# Binding an ArsR family regulator with a nanobody

A site that mixes hydrophobic side chains, charges and exposed loop backbone poses a chemical problem: a binder must cover the greasy parts while finding partners for the polar groups it takes out of water. Here the site spans helices and loops of an ArsR family transcriptional regulator from Haloferacales.

Target sequence: MEQREEPPAGMLDELARVPVDEALDALNHSQRREVLMKLLTRDSQESLPVVFADSKGSADELDRAVTADYAHLSKLAEYGFISWNRDTQEVTQGSNFGDIDPLLQLLADNEAELPDSWL

Starting nanobody: QVQLQESGGGLVQAGGSLRLSCAGSGRMSSIYAMAWFRQAPGKEREFVSSILWDDGAAVYRDSVKGRFTIARDNAANAVYLQMNSLKPEDTAVYYCAATESWVSEFYWGQGTQVTVSS

Modelled complex:
């Protein structure tokens, strides 16, 4: 039982592989938090549908809205936290989801202590 | 809690047009967006088009842009897909879908067959 009270060196190495700045950057927007927290309750192969939020106006607004939605999913995919299938418009846990999973679980377990605007 | 029923499918020659309809019932006040998907035999179901329920902003897959137009009628709880310049590769079962947020499970209709002959 003593080994379970202190994480194995491999477990600490896995946590250290995700720079704190990347994890914080992933969580630094409500939509990215929503995606990651919904994926937390799913199996690694279970998909989560997404619908693009298009612009509500001029071509300039449309371009910016499409870019913003793309940037959120693209950022999470670049970090490896999600896998995004654009043909089916579905996301799944990415290859690095296990690296942010412990942080997401800690936040989920303490949701009552988080600001109301967290999600 | 939301039920969807598609109609308007059928057989049409290449270059032709078809208009699909989807009637929604139930708790439509919670709907964020509606969408059309399609599935050809032996292939994954693929996104075709979506429309935000509140402001009508629409998105299309690249292969249907300029040919297909999605529209909504909030008062009728309905969404439509006008399909012009149809090609044999558009042959599929077309599914209406609705979702309560940009990242949520879909409610699905039963599907309507569209067949485009050359």
């Amino acid at each position: 039982m003593e080994q379970r009270e202190e994480p194995p060196a491999g477990m600490l190495d896995e946590l250290a592989r995700v720079p704190v700045d990347e994890a914080l950057d992933a969580l630094n927007h409500s939509q990215r938090r929503e995606v990651l927290m919904k994926l937390l309750t799913r199996d690694s192969q279970e998909s989560l549908p997404v619908v693009f939020a298009d612009s509500k106006g001029s071509a300039d607004e449309l371009d910016r809205a499409v870019t913003a939605d793309y940037a959120h999913l693209s950022k999470l995919a670049e970090y490896g936290f999600i896998s995004w299938n654009r043909d089916t418009q579905e996301v799944t846990q990415g290859s690095n989801f296990g690296d942010i999973d412990p942080l997401l679980q800690l936040l989920a377990d303490n949701e009552a202590e988080l600001p109301d605007s967290w999600l | 809690q939301v039920q969807l029923q598609e109609s308007g499918g059928g057989l049409v020659q290449a270059g032709g047009s078809l208009r699909l309809s989807c009637a929604g019932s139930g708790r439509m006040s919670s709907i964020y967006a509606m969408a059309w998907f399609r599935q050809a035999p032996g292939k994954e179901r693929e996104f075709v088009s979506s429309i935000l329920w509140d402001d009508g902003a629409a998105v299309y897959r690249d292969s249907v842009k300029g040919r297909f137009t999605i529209a909504r009628d909030n008062a009728a709880n309905a969404v439509y897909l006008q399909m012009n310049s149809l090609k044999p590769e558009d042959t599929a079962v077309y599914y209406c879908a609705a979702t309560e947020s940009w990242v949520s499970e879909f409610y699905w209709g039963q599907g309507t067959q569209v067949t485009v002959s050359s």

Numbering is sequential along each chain, with no antibody scheme. All structures and outcomes here are computed, so experiments might show something different. Each mutant is built on the best design so far, and residues belong to the binder unless called the target's.

## 1. S104->Y

S104, in CDR3, makes a backbone-to-backbone hydrogen bond with target P49. The mutant is predicted to underperform the starting design by far. No reliable pose emerges, but a bulky ring may keep the two backbones apart.

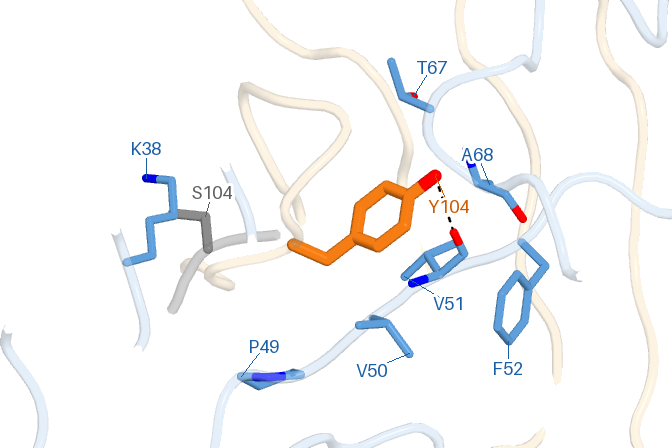
S104->Y near target P49, V50 and V51, with the old side chain gray, the new one orange and target residues blue. In every panel, a dashed line is a polar contact in that particular model; the discussion ignores those that don't recur across predictions.

## 2. S101->H/W102->Y

In CDR3, S101 grazes target E34 and K38. W102 rests against target Q31, V35 and L73, hydrogen-bonds to target E34 and pairs backbones with target V51. Predicted binding worsens sharply. The model cannot place this mutant with confidence; tyrosine may fill the tryptophan's space poorly, though either mutation could be responsible.

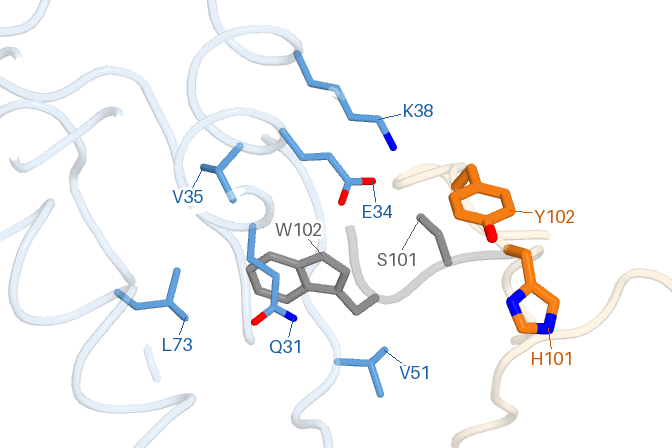
S101->H/W102->Y laid onto the earlier pose, near target Q31, E34, V35 and L73.

## 3. S104->G/E105->D

S104 bonds to the backbone of target P49, and its neighbour E105 forms a salt bridge with target R42. The computed outcome is a gain, and both mutations are carried forward. Both interactions persist, and F106 now also touches target V50. Glycine's flexibility or the shorter acid may help the loop settle.

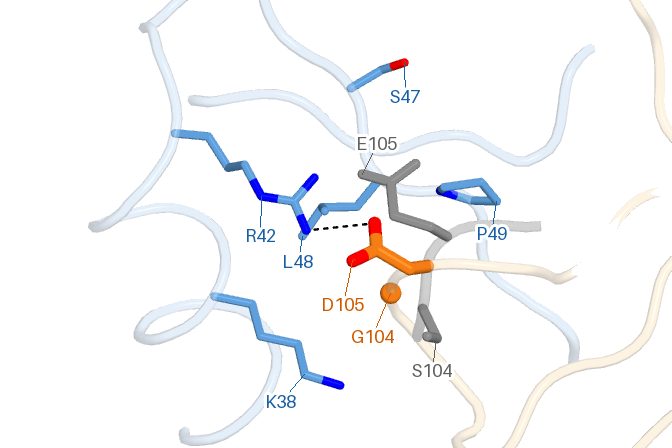
S104->G/E105->D beside target R42 and P49.

## 4. A58->N/F106->H

A58, in CDR2, has no lasting contact, while F106, in CDR3, lies along target P49, V50 and V51. Grafting in this pair improves the modelled grip, and both are kept.

N58 grazes target D54, and H106 retains only target P49. T99 gains target V51, V103 trades packing against target V35 for K38, and S101 loses a hydrogen bond to target E34. These mixed changes do not explain the gain.

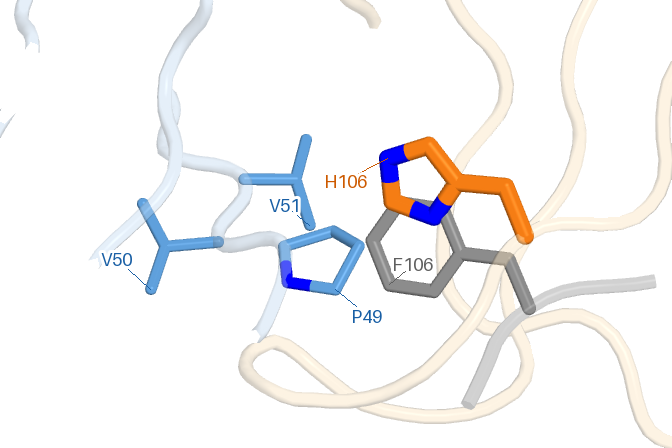
F106->H beside target P49, V50 and V51.

## 5. W102->E

W102 lies against the target's helical residues Q31, V35 and L73 and bonds to target E34 and V51. With glutamate here, interaction is predicted to be strongly disfavoured. There is no dependable pose. The likely cost is losing a broad ring while placing a negative charge near target E34.

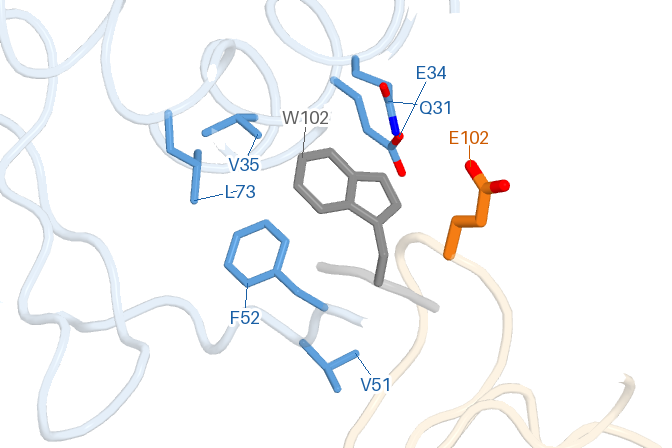
W102->E laid onto the earlier pose, near target Q31, E34, V35 and L73.

## 6. D55->Y

D55, in CDR2, makes no consistent contact. The mutation is likely a wash in the model, and is not kept. Y55 reaches target L62 and V66, Y32 bonds to the backbone of target V66, S101 bonds to target E34, and W102 adds target A68. Extra contacts evidently need not improve a design.

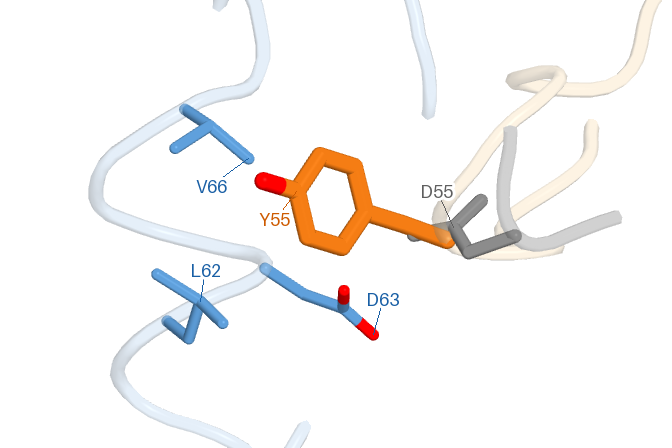
D55->Y near target L62, D63 and V66.

## 7. W102->I/V103->D

W102 spans the target's helices and V51. Beside it, V103 nestles among target E34, K38, L48 and V50, with a backbone hydrogen bond to that lysine. The mutant is predicted to fall far below the best design so far.

The nanobody adopts a different pose: I102 touches target Q31 and bonds to target R64, which D103 merely brushes. Shrinking one hydrophobic residue and charging the other probably undermines the original fit.

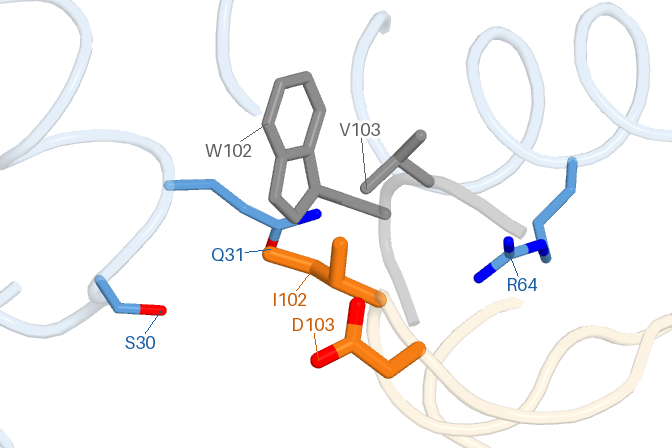
W102->I/V103->D, with the old binder laid onto the new pose, near target S30, Q31 and R64.

## 8. A57->F/T99->L

A57, in CDR2, lightly touches target A53 and D54, and T99, in CDR3, leans on target V51. Modelled binding worsens greatly. No trustworthy pose results; either larger side chain might crowd this target loop.

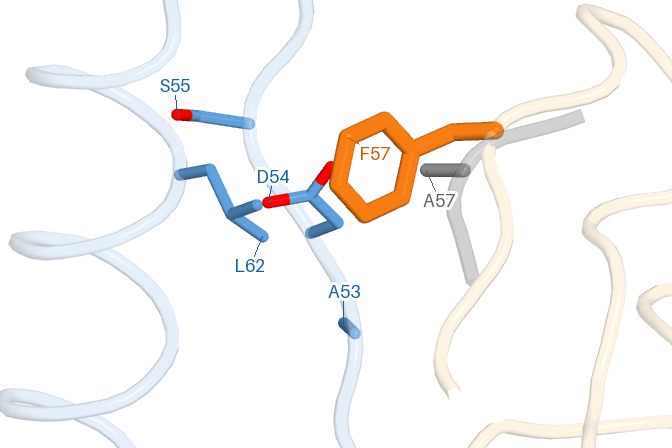
A57->F near target A53, D54, S55 and L62.

## 9. S30->E

S30, in CDR1, has no stable partner on the target. The predicted outcome is a wash, and serine stays. E30 finds no partner either, which probably explains the tolerance. Elsewhere, W102 adds target D69, and V103 shifts its packing from target K38 to V35.

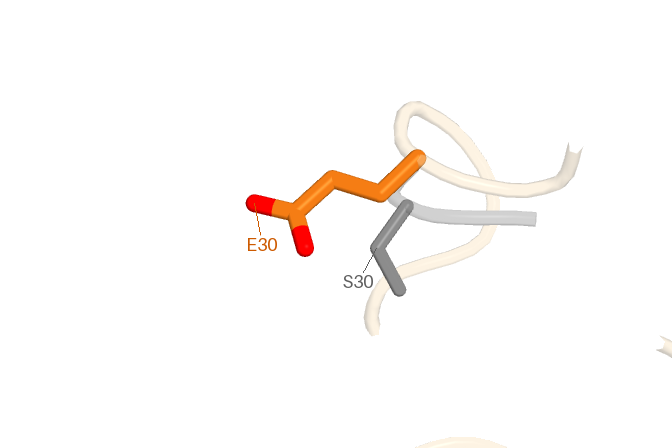
S30->E, with no target residue close enough to draw.

## 10. V103->P/G104->S

V103 sits between the target's E34/K38 helix and L48/V50 loop, while G104 pairs backbones with target P49. These mutations greatly loosen the predicted grip. The pose is uncertain. Since the starting design accommodates S104, proline is the likelier culprit, perhaps because its ring constrains the backbone.

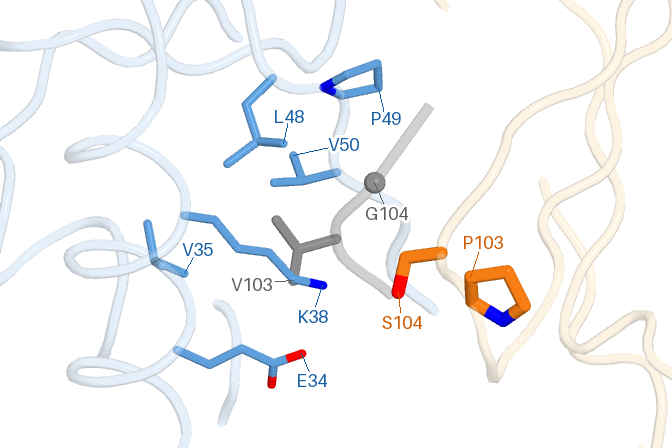
V103->P/G104->S laid onto the earlier pose, near target K38, L48, P49 and V50.

## 11. S50->N/V59->I

In CDR2, S50 hydrogen-bonds to the backbone of target F52, a residue V59 just reaches. Computed binding is essentially unaffected, and neither mutation is kept. N50 preserves the bond and adds target V51, and I59 covers target F52, A53 and D54. T99 loses target V51, possibly offsetting the new packing.

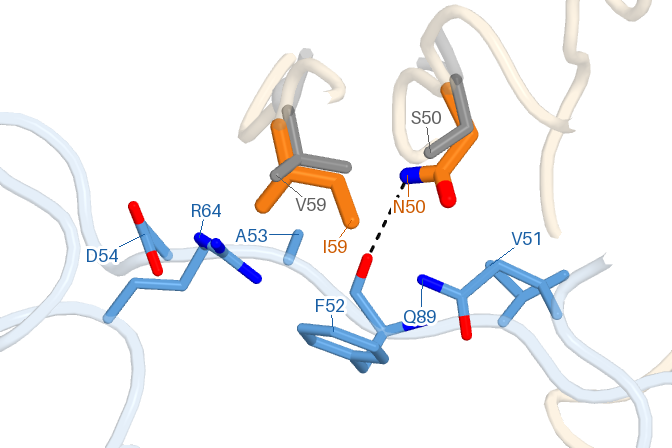
S50->N/V59->I near target V51, F52, A53 and D54.

## 12. V103->I/G104->M

V103 contacts target E34, K38, L48 and V50, and G104 bonds to target P49. The pair is predicted to be a major setback. No convincing pose is found. Both mutations add bulk, so together with S104->Y the result suggests that this stretch has little spare room.

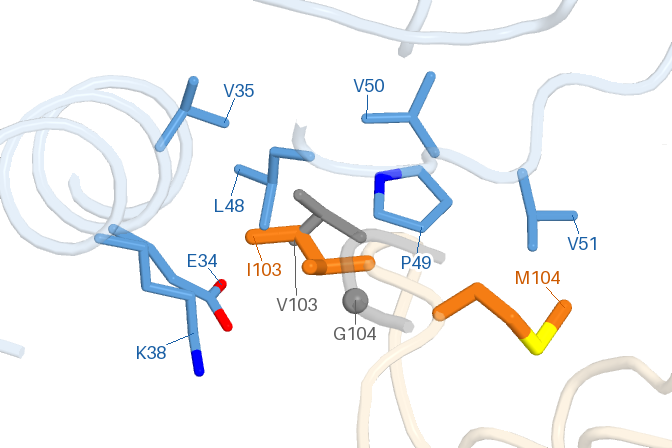
V103->I/G104->M near target K38, L48, P49 and V50.

## 13. L52->R/D105->E

L52, in CDR2, rests on target A53, and D105 pairs with target R42. The mutant underperforms the best design so far in the model.

R52 scarcely reaches target A53, while E105 keeps the salt bridge. S101 regains its bond to target E34, and V103 regains target V35. Lost leucine packing or the longer acid may outweigh these additions.

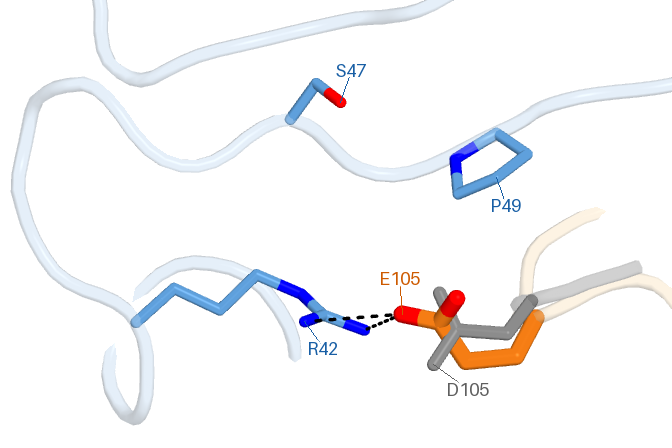
D105->E near target R42, S47 and P49.

## 14. T99->A

T99 presses against target V51. Predicted binding improves, and alanine is carried forward. A99 only skims target V51, but S101 bonds to target E34, and V103 packs against target V35 in place of K38. A smaller residue may let CDR3 seat better, although similar shifts also occur in mutants that bring no gain.

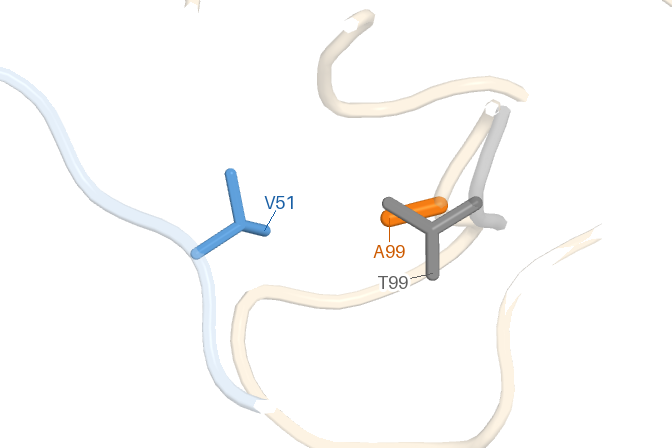
T99->A beside target V51.

## 15. S101->R/D105->E

S101 hydrogen-bonds to target E34, and D105 bridges to target R42. Against the best design so far, the computed outcome is a loss.

R101 forms a salt bridge with target E34 but also approaches the positive target K38, so repulsion may cancel the benefit. E105 keeps its bridge, yet appears in both this mutant and mutant 13, so it may share the blame.

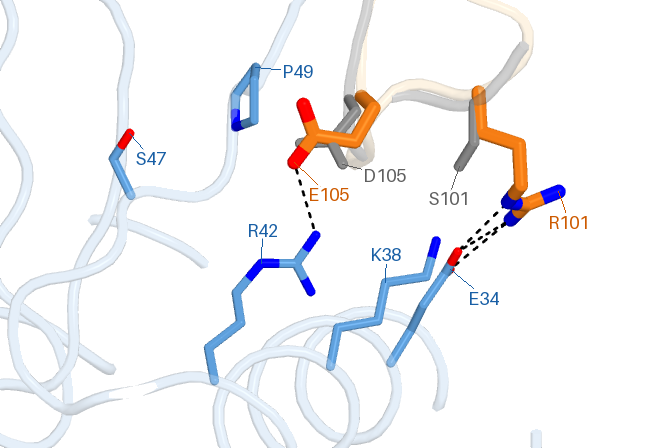
S101->R/D105->E near target E34, K38 and R42.

## 16. S50->M/V103->K

S50 bonds to the backbone of target F52. V103 fits among target E34, V35, L48 and V50 and bonds to target K38. Introducing the pair severely loosens the modelled grip. No pose is reliable. Methionine cannot replace the hydroxyl's bond, and lysine brings charge to a largely hydrophobic spot beside target K38; either could be costly.

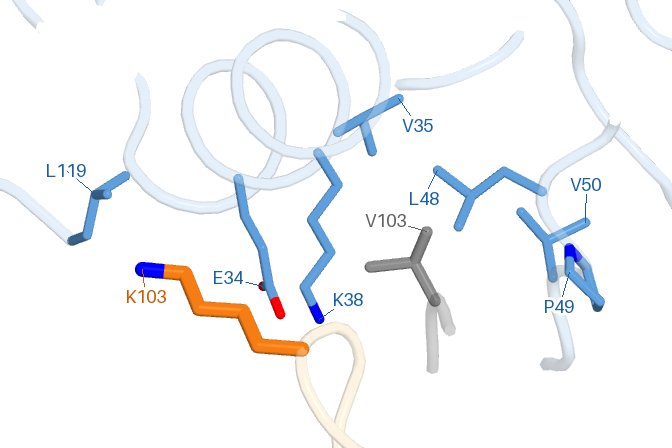
V103->K laid onto the earlier pose, near target V35, K38, L48 and V50.

## 17. N58->G/W102->H

N58 now pairs backbones with target D54. W102 covers target Q31, V35, D69 and L73 and bonds to target E34 and V51. Interaction is predicted to be disfavoured in this mutant.

G58 loses contact. H102 touches target Q31 and E34 and keeps the backbone bond to target V51, but gives up the other interactions. D55 gains target K56, and A99 closes on target V51. The smaller ring, a looser CDR2, or both may account for the loss.

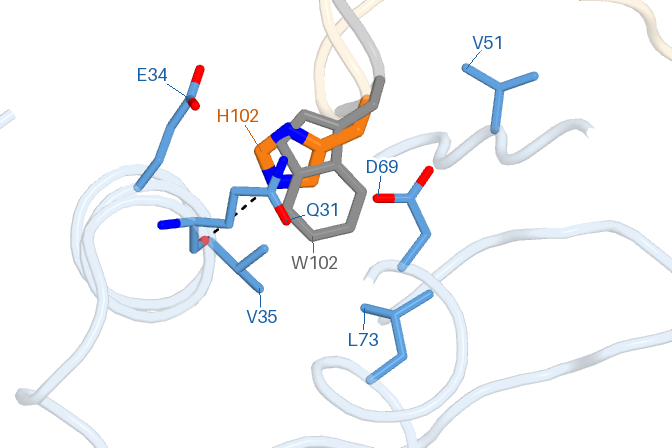
W102->H near target Q31, E34, V35, V51, D69 and L73.

## What this target wants

The best design overall is mutant 14, which carries A58->N/T99->A/S104->G/E105->D/F106->H. It is predicted to bind far better than the start, with a confidently modelled interface.

Final sequence: QVQLQESGGGLVQAGGSLRLSCAGSGRMSSIYAMAWFRQAPGKEREFVSSILWDDGANVYRDSVKGRFTIARDNAANAVYLQMNSLKPEDTAVYYCAAAESWVGDHYWGQGTQVTVSS

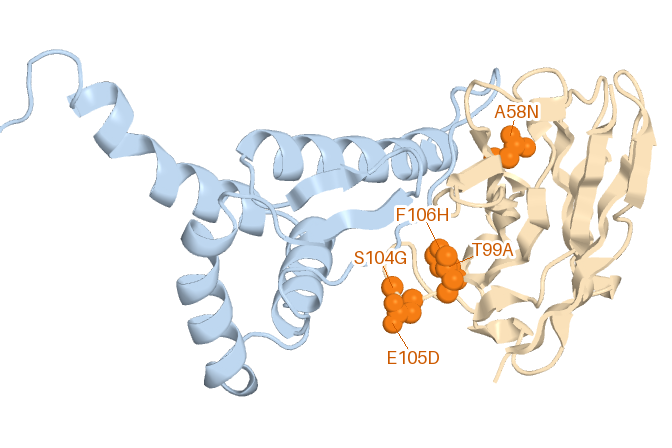
The final complex, with the target pale blue, the binder pale orange and side chains that differ from the start as orange spheres.

The predictions favor an interface centred on CDR3: a broad tryptophan at 102 against the target's helices, a compact hydrophobic valine at 103, glycine at 104 against the backbone of target P49, and an acid at 105, probably aspartate, facing target R42. Small residues suit 99 and 101, and histidine serves at 106.

Around this core, S50, L52, N58 and V59 follow the target's F52–D54 loop with hydrogen bonds and hydrophobic packing. Y32 and A33 meet target V51, and framework E44, F47 and R61 meet target D87–Q89, though no mutant tests these positions.

The predictions argue against replacing W102 or adding bulk at 104. Less certainly, because the evidence comes from paired mutations, they also discourage charge or proline at 103, large residues at 57 or 99, and arginine at 52 or 101.